Side chain replacements in a minibinder against a bacterial Hsp90 activator homologue

A methionine on one of the target's helices was the landmark of this site, its flexible, nonpolar side chain within reach of two binder helices. Aromatic residues from the target's strands and loops extended the surface, with charged residues scattered among them. The target was a bacterial Activator of Hsp90 ATPase homologue 1/2-like C-terminal domain-containing protein, and the binder a 73-residue miniprotein with three helices.

Target sequence: MTTKTEAGPEHVLTLERVIDAPVDKVWRCWTEPELLEKWFCPKPWYVSDAKIDLKPGGEFSSVMHGPNGEKFDNMGVFLEIEPQRRLVTTDAFRPGWIPNGRAFMAAEMRFEDAGGGKTRYIARAMHWNEDTLKEHEQMGFREGWGKAADQLETLAKSL

Starting binder: MSSREELREDIREKIERVMRIGPFGDGDETLEELTKRVVRALWKVYGEPPEGISEDEFDEIVREALEEVMAEN

This is the structural model for those sequences.
């Protein structure tokens, strides 16, 4: 029987893109609430009420809206911030380090200069266990985060 | 709580967790298409329907859970 091996027993889903825009533009799309609202979920879903307090423990939240009036609160915090290089977030807490009862994942985004005015964008969804990783993967991680990354590129190029 | 009801609640929670943290569908899927995709995904999570639950019953439970999550949120 083959045993899965993860670095630091991580259950991680990874999306990697070369975005045709420089790091500072991609960073703005992630860190300015009004810009985040424009790309963060695949149309016709849309985002409102984005809140970004860019510090460890700072709020990272938004409201996703579906085409039939669906409404989902996405509440979390930042864990680590390396300006224009790396963001780590989680839904395990809300501001004040208050635990959420339904934590699902941590996410890491890296932003690397890829030359030629481009960014190597590496997004990782980090799950506590294999079951939640499989749930996320099978229910559309690649489709959803991939479409969002396409929208991110379009927005970043227009800045 | 019946084993059917326990399963439905477990499925509902799994769906809701995924929907809360990321994009769900591409907006073009019908409910039928989404249900089939979620059923296939949950088969890989559970491996097979719980004892006493047929494949048709499993599909219906998934549909009920999806509709509940979409209506409640």
């Amino acid at each position: 029987m083959t045993t899965k091996t993860e670095a630091g027993p991580e259950h991680v889903l990874t999306l990697e893109r070369v975005i045709d825009a420089p790091v500072d533009k991609v960073w703005r799309c992630w860190t300015e609430p009004e810009l985040l609202e424009k790309w963060f979920c695949p149309k016709p879903w849309y985002v409102s009420d984005a809140k970004i307090d860019l510090k460890p423990g700072g709020e990272f939240s938004s409201v996703m809206h579906g085409p039939n009036g669906e409404k989902f609160d996405n509440m979390g915090v930042f864990l680590e911030i390396e300006p224009q290089r790396r963001l780590v977030t989680t839904d395990a807490f809300r501001p004040g380090w208050i635990p959420n009862g339904r934590a699902f994942m941590a996410a890491e985004m890296r932003f690397e200069d890829a030359g030629g005015g481009k960014t190597r964008y590496i997004a990782r969804a980090m799950h506590w266990n294999e079951d939640t990783l499989k749930e996320h993967e099978q229910m559309g991680f690649r489709e959803g985060w991939g479409k969002a990354a396409d929208q991110l590129e379009t927005l970043a190029k227009s800045l | 709580m019946s084993s059917r009801e326990e399963l439905r609640e477990d499925i509902r929670e799994k769906i809701e967790r995924v929907m809360r943290i990321g994009p769900f569908g591409d907006g073009d899927e019908t409910l039928e298409e989404l249900t089939k995709r979620v059923v296939r995904a949950l088969w890989k999570v559970y491996g097979e329907p719980p004892e006493g639950i047929s494949e048709d019953e499993f599909d219906e439970i998934v549909r009920e859970a999806l509709e509940e999550v979409m209506a409640e949120n």

The structures and outcomes described here all came from computer predictions, and none was measured at the bench.

That methionine, target Met139, lay against Val18 of the binder's first helix and Ala41 and Leu42 of its second, while binder Arg37 hydrogen bonded to its backbone. The first helix also placed Met19 against target Trp45 and Phe72, and Ile21 against target Phe104, Met105 and His136. The following loop reached target Cys41 and Pro42, and the third helix met target Glu70 and Phe72. Each trial was made on, and compared with, the best design so far, called the template.

Trial 1, R17K+R20Q+F24Y+K44Y, ranked worse than the starting design. Binder Arg17 had rested on target Phe104 and formed a salt bridge with Glu135, while binder Lys44 had hydrogen bonded to target Gln138. Disturbing these may have outweighed any relief from removing binder Arg20's charge near target Arg102, but the variant could not be placed reliably enough to tell.

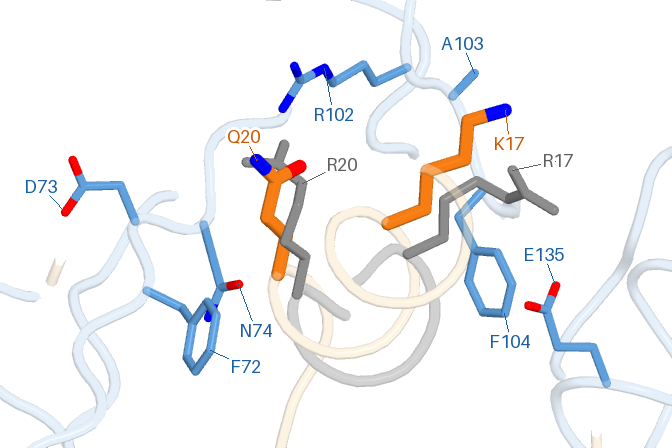
R20Q and R17K near target Arg102, Phe104 and Glu135, with old side chains in gray, new ones in orange and target residues in blue. Throughout, dashed lines are the polar contacts of just the one model drawn; the description keeps to bonds found in a majority of the models.

In trial 2, K14Y+I15P+R17V+R20V was predicted to impair binding. It removed binder Lys14 and Arg17, the salt bridge partners of target Glu135, and put a proline, which cannot donate a backbone hydrogen bond, inside the first helix. Either could have hurt, and the modelled arrangement was too uncertain to separate them.

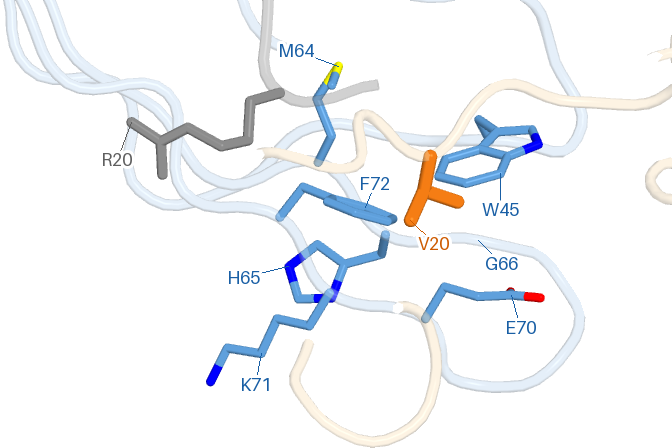
R20V, with the variant laid onto the earlier design's pose, shown with target Trp45, Met64, Glu70 and Phe72.

With A41S in trial 3, predicted affinity fell. The methyl group of binder Ala41 had been tucked against target Gln138 and Met139. No dependable complex emerged for the serine, but a hydroxyl is costly to bury without a partner, so this spot probably suited a nonpolar group.

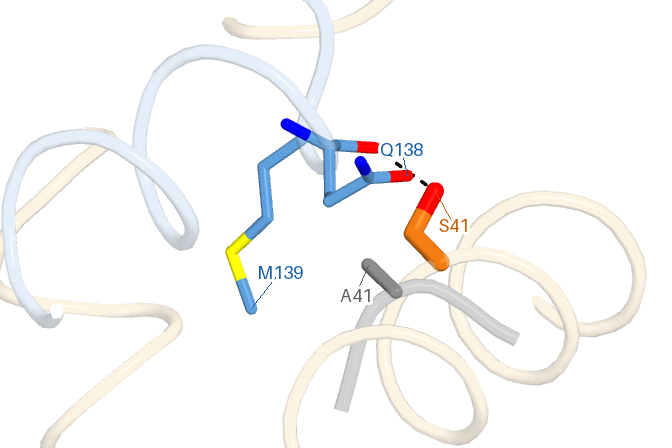
A41S beside target Gln138 and Met139.

Trial 4 introduced M19R and was expected to give a weaker binder. Binder Met19 had leaned on the rings of target Trp45 and Phe72. Arginine can stack on aromatic rings, yet the variant found no convincing position, suggesting that this patch did not repay the cost of taking a charge out of water.

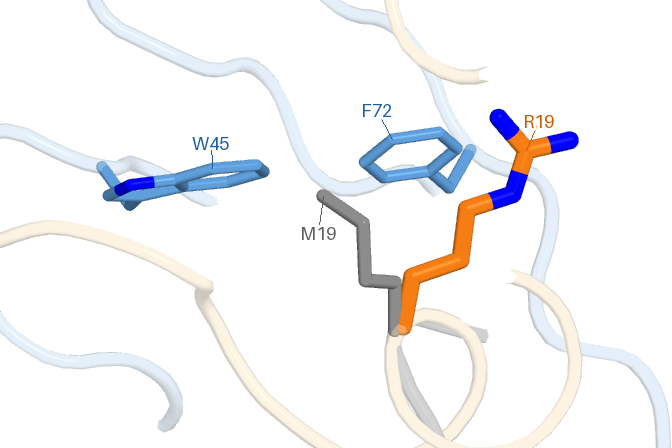
M19R beside target Trp45 and Phe72.

Trial 5 introduced M19F and was predicted to bind far better, so it became the template. Binder Phe19 kept the contact with target Phe72 and gave up Trp45. Binder Phe24 now settled against target Trp45 and Met64, and binder Glu13 formed a salt bridge with target Arg102. A rigid ring probably matched Phe72 better than a flexible methionine had, and may have helped seat the nearby loop.

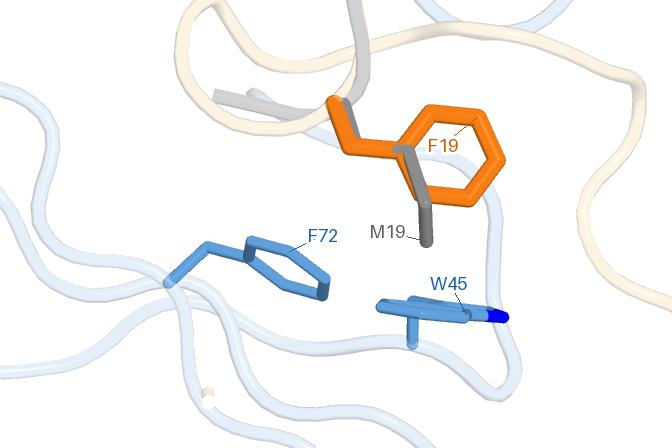
M19F beside target Trp45 and Phe72.

G27P, in trial 6, ranked far worse. Binder Gly27 had only grazed the target loop from Pro42 to Trp45, and the proline variant had no trustworthy placement. Such light contact did not explain the loss; more likely, the binder loop needed a backbone shape that glycine allows and proline forbids.

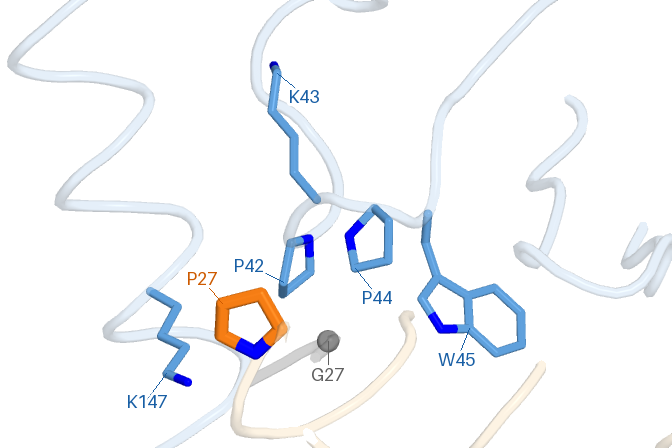
G27P next to target Pro42, Lys43, Pro44 and Trp45.

Trial 7 combined V18Y+I21H+G25Y+G27P, and predicted affinity fell steeply. In a shifted pose, binder Tyr18 lacked the valine's contacts with target Phe104 and His136, and binder His21 lost target Met105 and the backbone hydrogen bond to Asn74. Binder Tyr25 made new hydrogen bonds to target Trp45, Asn68 and Glu70, to no net benefit. Because G27P had been damaging alone, the cost of the other replacements remained unclear.

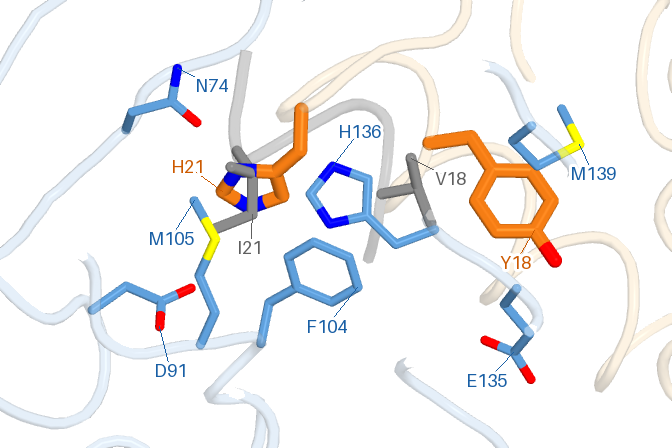
I21H and V18Y among target Asn74, Phe104, Met105, His136 and Met139.

P23F+R37E+A41F+N73F, trial 8, was predicted to bind far worse. Binder Glu37 lost the arginine's hydrogen bond to the backbone of target Met139, as expected for a carboxylate that cannot donate one. Binder Phe23 spread onto target Cys41, Trp45 and Met64, but the pose moved, and binder Val18 left target Phe104 and Met139. The added bulk seemed to buy new contacts at the expense of central ones.

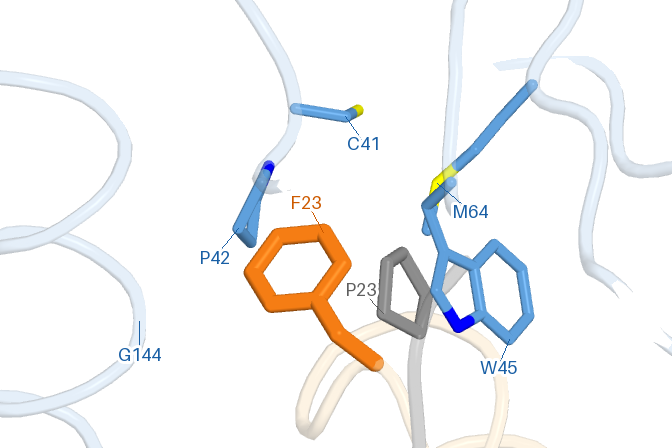
P23F near target Cys41, Pro42, Trp45 and Met64, with the old binder laid onto the new pose.

In trial 9, E13D+F19H+F24Y+D28L ranked far worse. The shorter binder Asp13 no longer paired with target Arg102, and binder His19 offered target Phe72 a more polar ring. Binder Tyr24 lay against target His136 and Met139 instead of Trp45 and Met64, while binder Arg37 and Ala41 lost their hold on Met139. The loop may have competed with the second helix for that methionine.

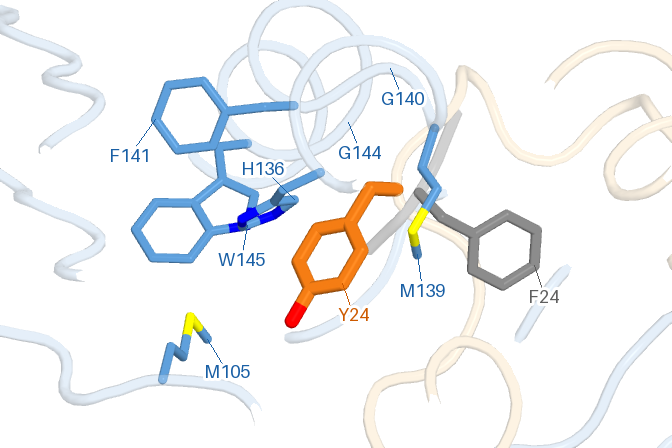
F24Y with target His136, Met139 and Trp145.

Trial 10, R17P, was predicted to impair binding severely. Binder Pro17 still touched target Phe104 but could not replace the salt bridge to Glu135. The bridges from binder Glu13 to target Arg102 and from binder Lys14 to target Glu135 also disappeared, a spread of damage consistent with proline distorting the first helix.

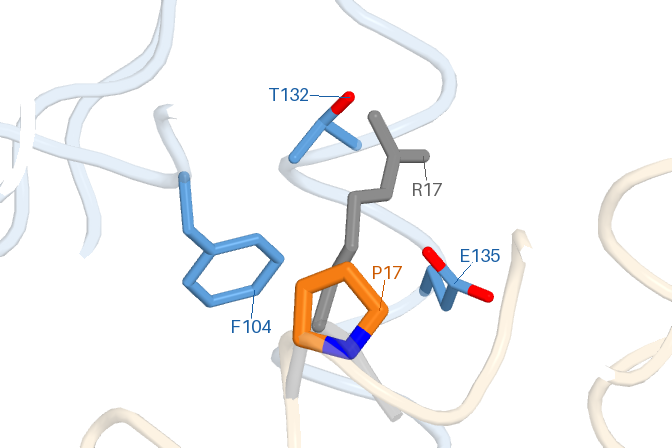
R17P near target Phe104, Thr132 and Glu135.

V18I made trial 11 a far weaker binder in the prediction. Binder Ile18 retained target Phe104, Glu135 and Met139 but lost His136. Farther along, binder Pro23 came off target Gly144, and binder Phe24 off target Trp45 and Met64. Valine apparently fitted so closely that a single extra carbon unsettled the adjoining loop.

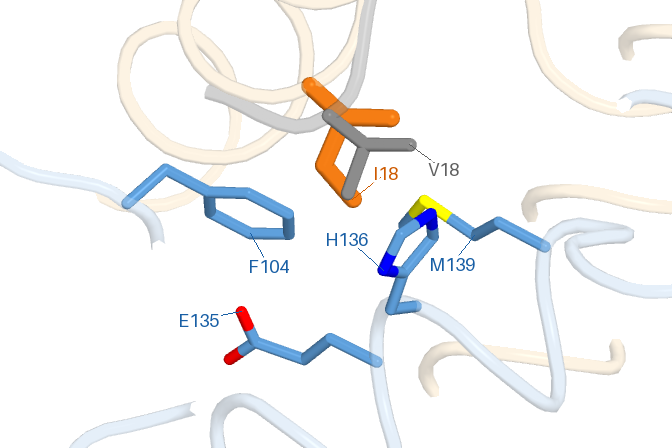
V18I among target Phe104, Glu135, His136 and Met139.

For trial 12, I21T+K44S+V69A+M70R, predicted affinity fell sharply. In the template, binder Ile21 had covered target Phe104 and Met105, binder Val69 had met target Phe72, and binder Met70 had lain along target Trp45 and Glu70. Making these side chains smaller or more polar probably removed too much hydrophobic surface, though the variant's own contacts could not be assigned with confidence.

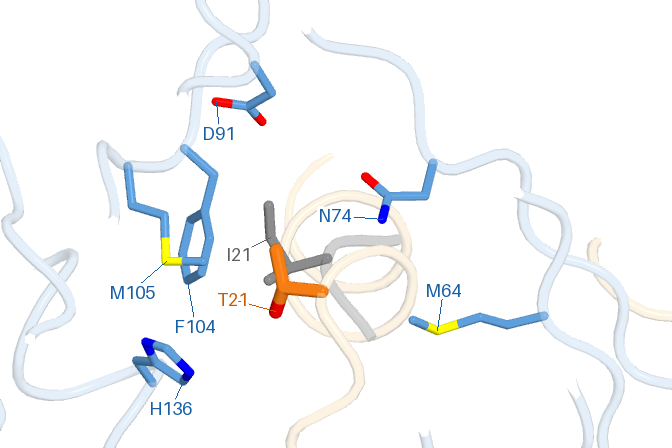
I21T with target Asn74, Phe104 and Met105.

Trial 13, E13L+R20Q+L42A+V45N, ranked far worse. Binder Leu42 had pressed on target Met139, and binder Val45 on target Lys134, Glu135 and Gln138; neither replacement kept a consistent contact. Binder Gln20 gained a hydrogen bond to the backbone of target Arg102, but binder Leu13 forfeited the salt bridge to it. Loss of the second helix's nonpolar face was a plausible contributor.

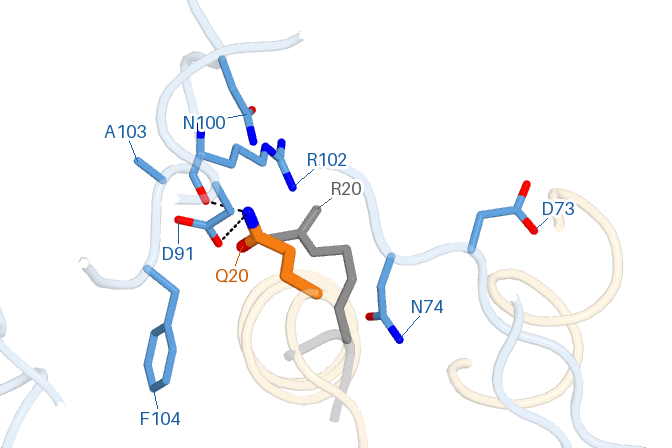
R20Q near target Asp73, Asn74 and Arg102.

L42R, in trial 14, was expected to be a much weaker binder. Binder Arg42 traded the leucine's contact with target Met139 for salt bridges to Asp131 and Glu135. Meanwhile binder Ala41 lost target Met139, and binder Val18 lost target Phe104. The new charge pairs were apparently a poor substitute for nonpolar packing around the methionine.

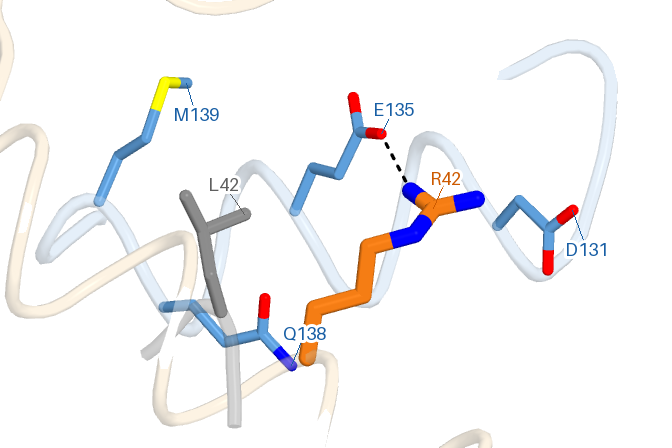
L42R with target Asp131, Glu135, Gln138 and Met139.

K44E, in trial 15, left predicted affinity about the same and was not kept. Like the lysine, binder Glu44 lay against target Gln138 and hydrogen bonded through its backbone to target Lys134. Neither contact required a positive charge, which probably explained why reversing it was tolerated.

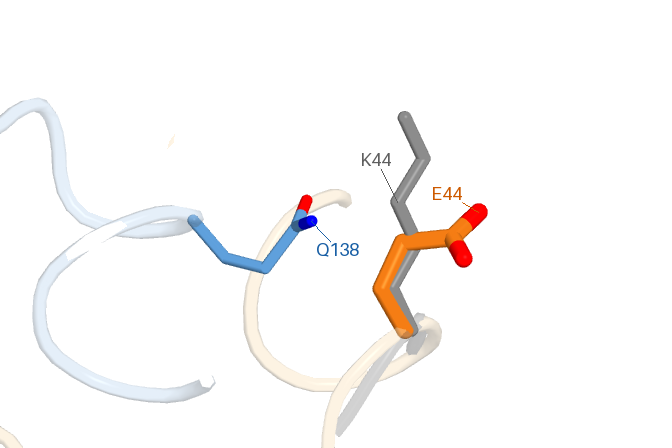
K44E beside target Gln138.

Trial 16, P23R+F24V+G25Y+M70L, was predicted to improve binding, and all four replacements joined M19F in the template. Binder Arg23 hydrogen bonded to the backbone of target Phe40, something the proline could not do, and stretched along Phe40, Met64 and Trp145. Binder Val24 turned to target Met139 and Gly140, while binder Tyr25 took over target Trp45. Binder Leu70 stayed on target Glu70, and the backbone of binder Gly22 gained a hydrogen bond to target His136. The loop seemed to fit better as a whole, and no single replacement could be credited.

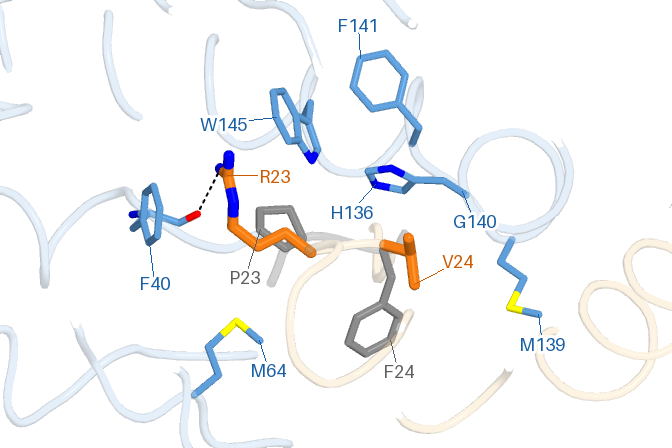
P23R and F24V among target Phe40, Met64, Met139, Gly140 and Trp145.

E16Q+R23H+D26E+G27A, trial 17, ranked worse than this new template. Binder Gln16 lost the salt bridge to target Arg102. Binder His23 preserved the hydrogen bond to target Phe40 but no longer reached Trp145, and the longer binder Glu26 brought its negative charge close to target Glu143. Any of these could have outweighed binder Ala27's closer contact with target Lys147.

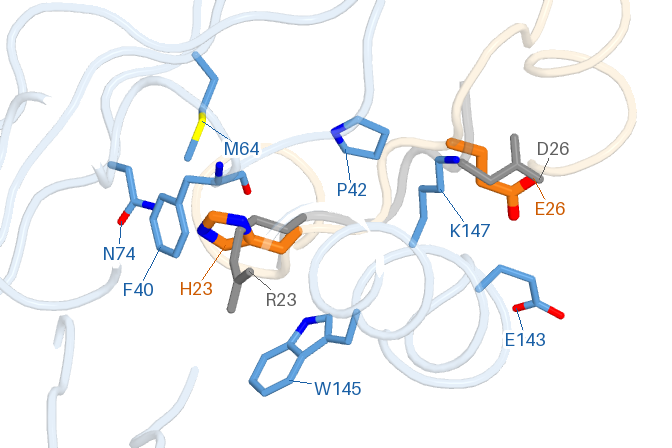
R23H and D26E with target Phe40, Met64, Glu143 and Trp145.

With L31P in trial 18, predicted affinity rose, and the replacement was carried forward. Binder Leu31 had made no lasting contact with the target, and Pro31 only brushed target Asn68, although binder Leu70 gained a contact with target Phe72. Direct contacts explained little. Proline is often accommodated near the start of a helix, and here it may have steadied the junction between the loop and the second helix.

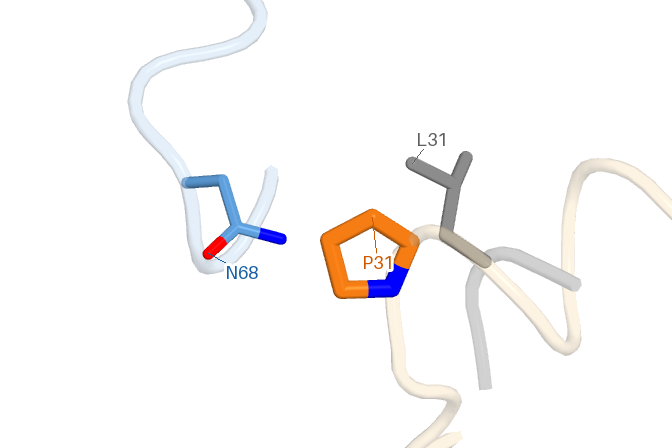
L31P near target Asn68.

Trial 19, Y25L, ranked about level with the template, which was retained. Binder Tyr25 had by then covered target Cys41, Pro42, Trp45 and Met64, whereas the leucine met target Trp45 and Phe72. Elsewhere, binder Arg17 gained a hydrogen bond to the backbone of target Ala103, while binder Arg23 lost target Met64 and binder Leu70 lost target Phe72. The exchanges appeared to balance, suggesting that Trp45 did not require an aromatic partner at this position.

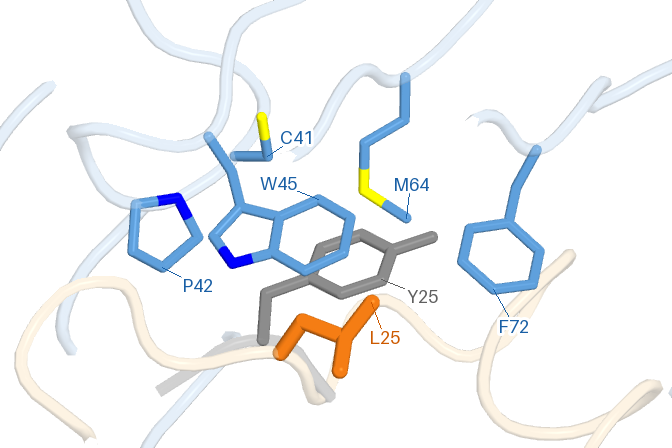
Y25L among target Cys41, Pro42, Trp45, Met64 and Phe72.

The best design overall was that of trial 18, carrying M19F+P23R+F24V+G25Y+L31P+M70L. It ranked far better than the start, and its interface was predicted with confidence.

Final binder: MSSREELREDIREKIERVFRIGRVYDGDETPEELTKRVVRALWKVYGEPPEGISEDEFDEIVREALEEVLAEN

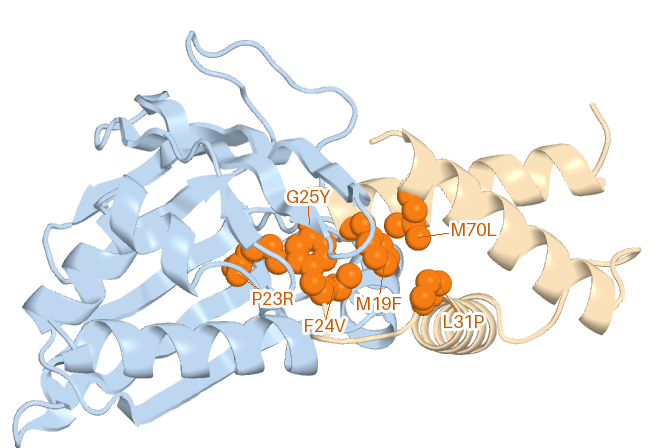
The whole final complex, with the target in pale blue, the binder in pale orange and side chains that differ from the start as orange spheres.

Taken together, the predictions favored closely fitted nonpolar side chains around target Met139 and Phe104. On the binder, that meant valine at 18, alanine at 41 and leucine at 42, each supported by a single replacement, along with Ile21, Val45 and the hydrogen bond donor Arg37, which were varied only in groups. Against target Phe72 they favored phenylalanine at binder position 19. The preferred binder loop combined Arg23 reaching target Phe40 and Trp145, Val24 on target Met139, and tyrosine or leucine at 25 on target Trp45. The best design also kept complementary charges, with binder Lys14, Glu16 and Asp26 facing target Glu135, Arg102 and Lys147 respectively, while binder position 44 accepted either lysine or glutamate.

The predictions disfavored arginine at binder positions 19 and 42, a hydroxyl at 41, and even slight extra bulk at 18. Proline depended on its setting, being favored at binder position 31 but best avoided at 17 in the first helix and at 27 in the loop. New hydrogen bonds and salt bridges did not rescue predicted binding when the packing around target Met139 and Phe104 was lost.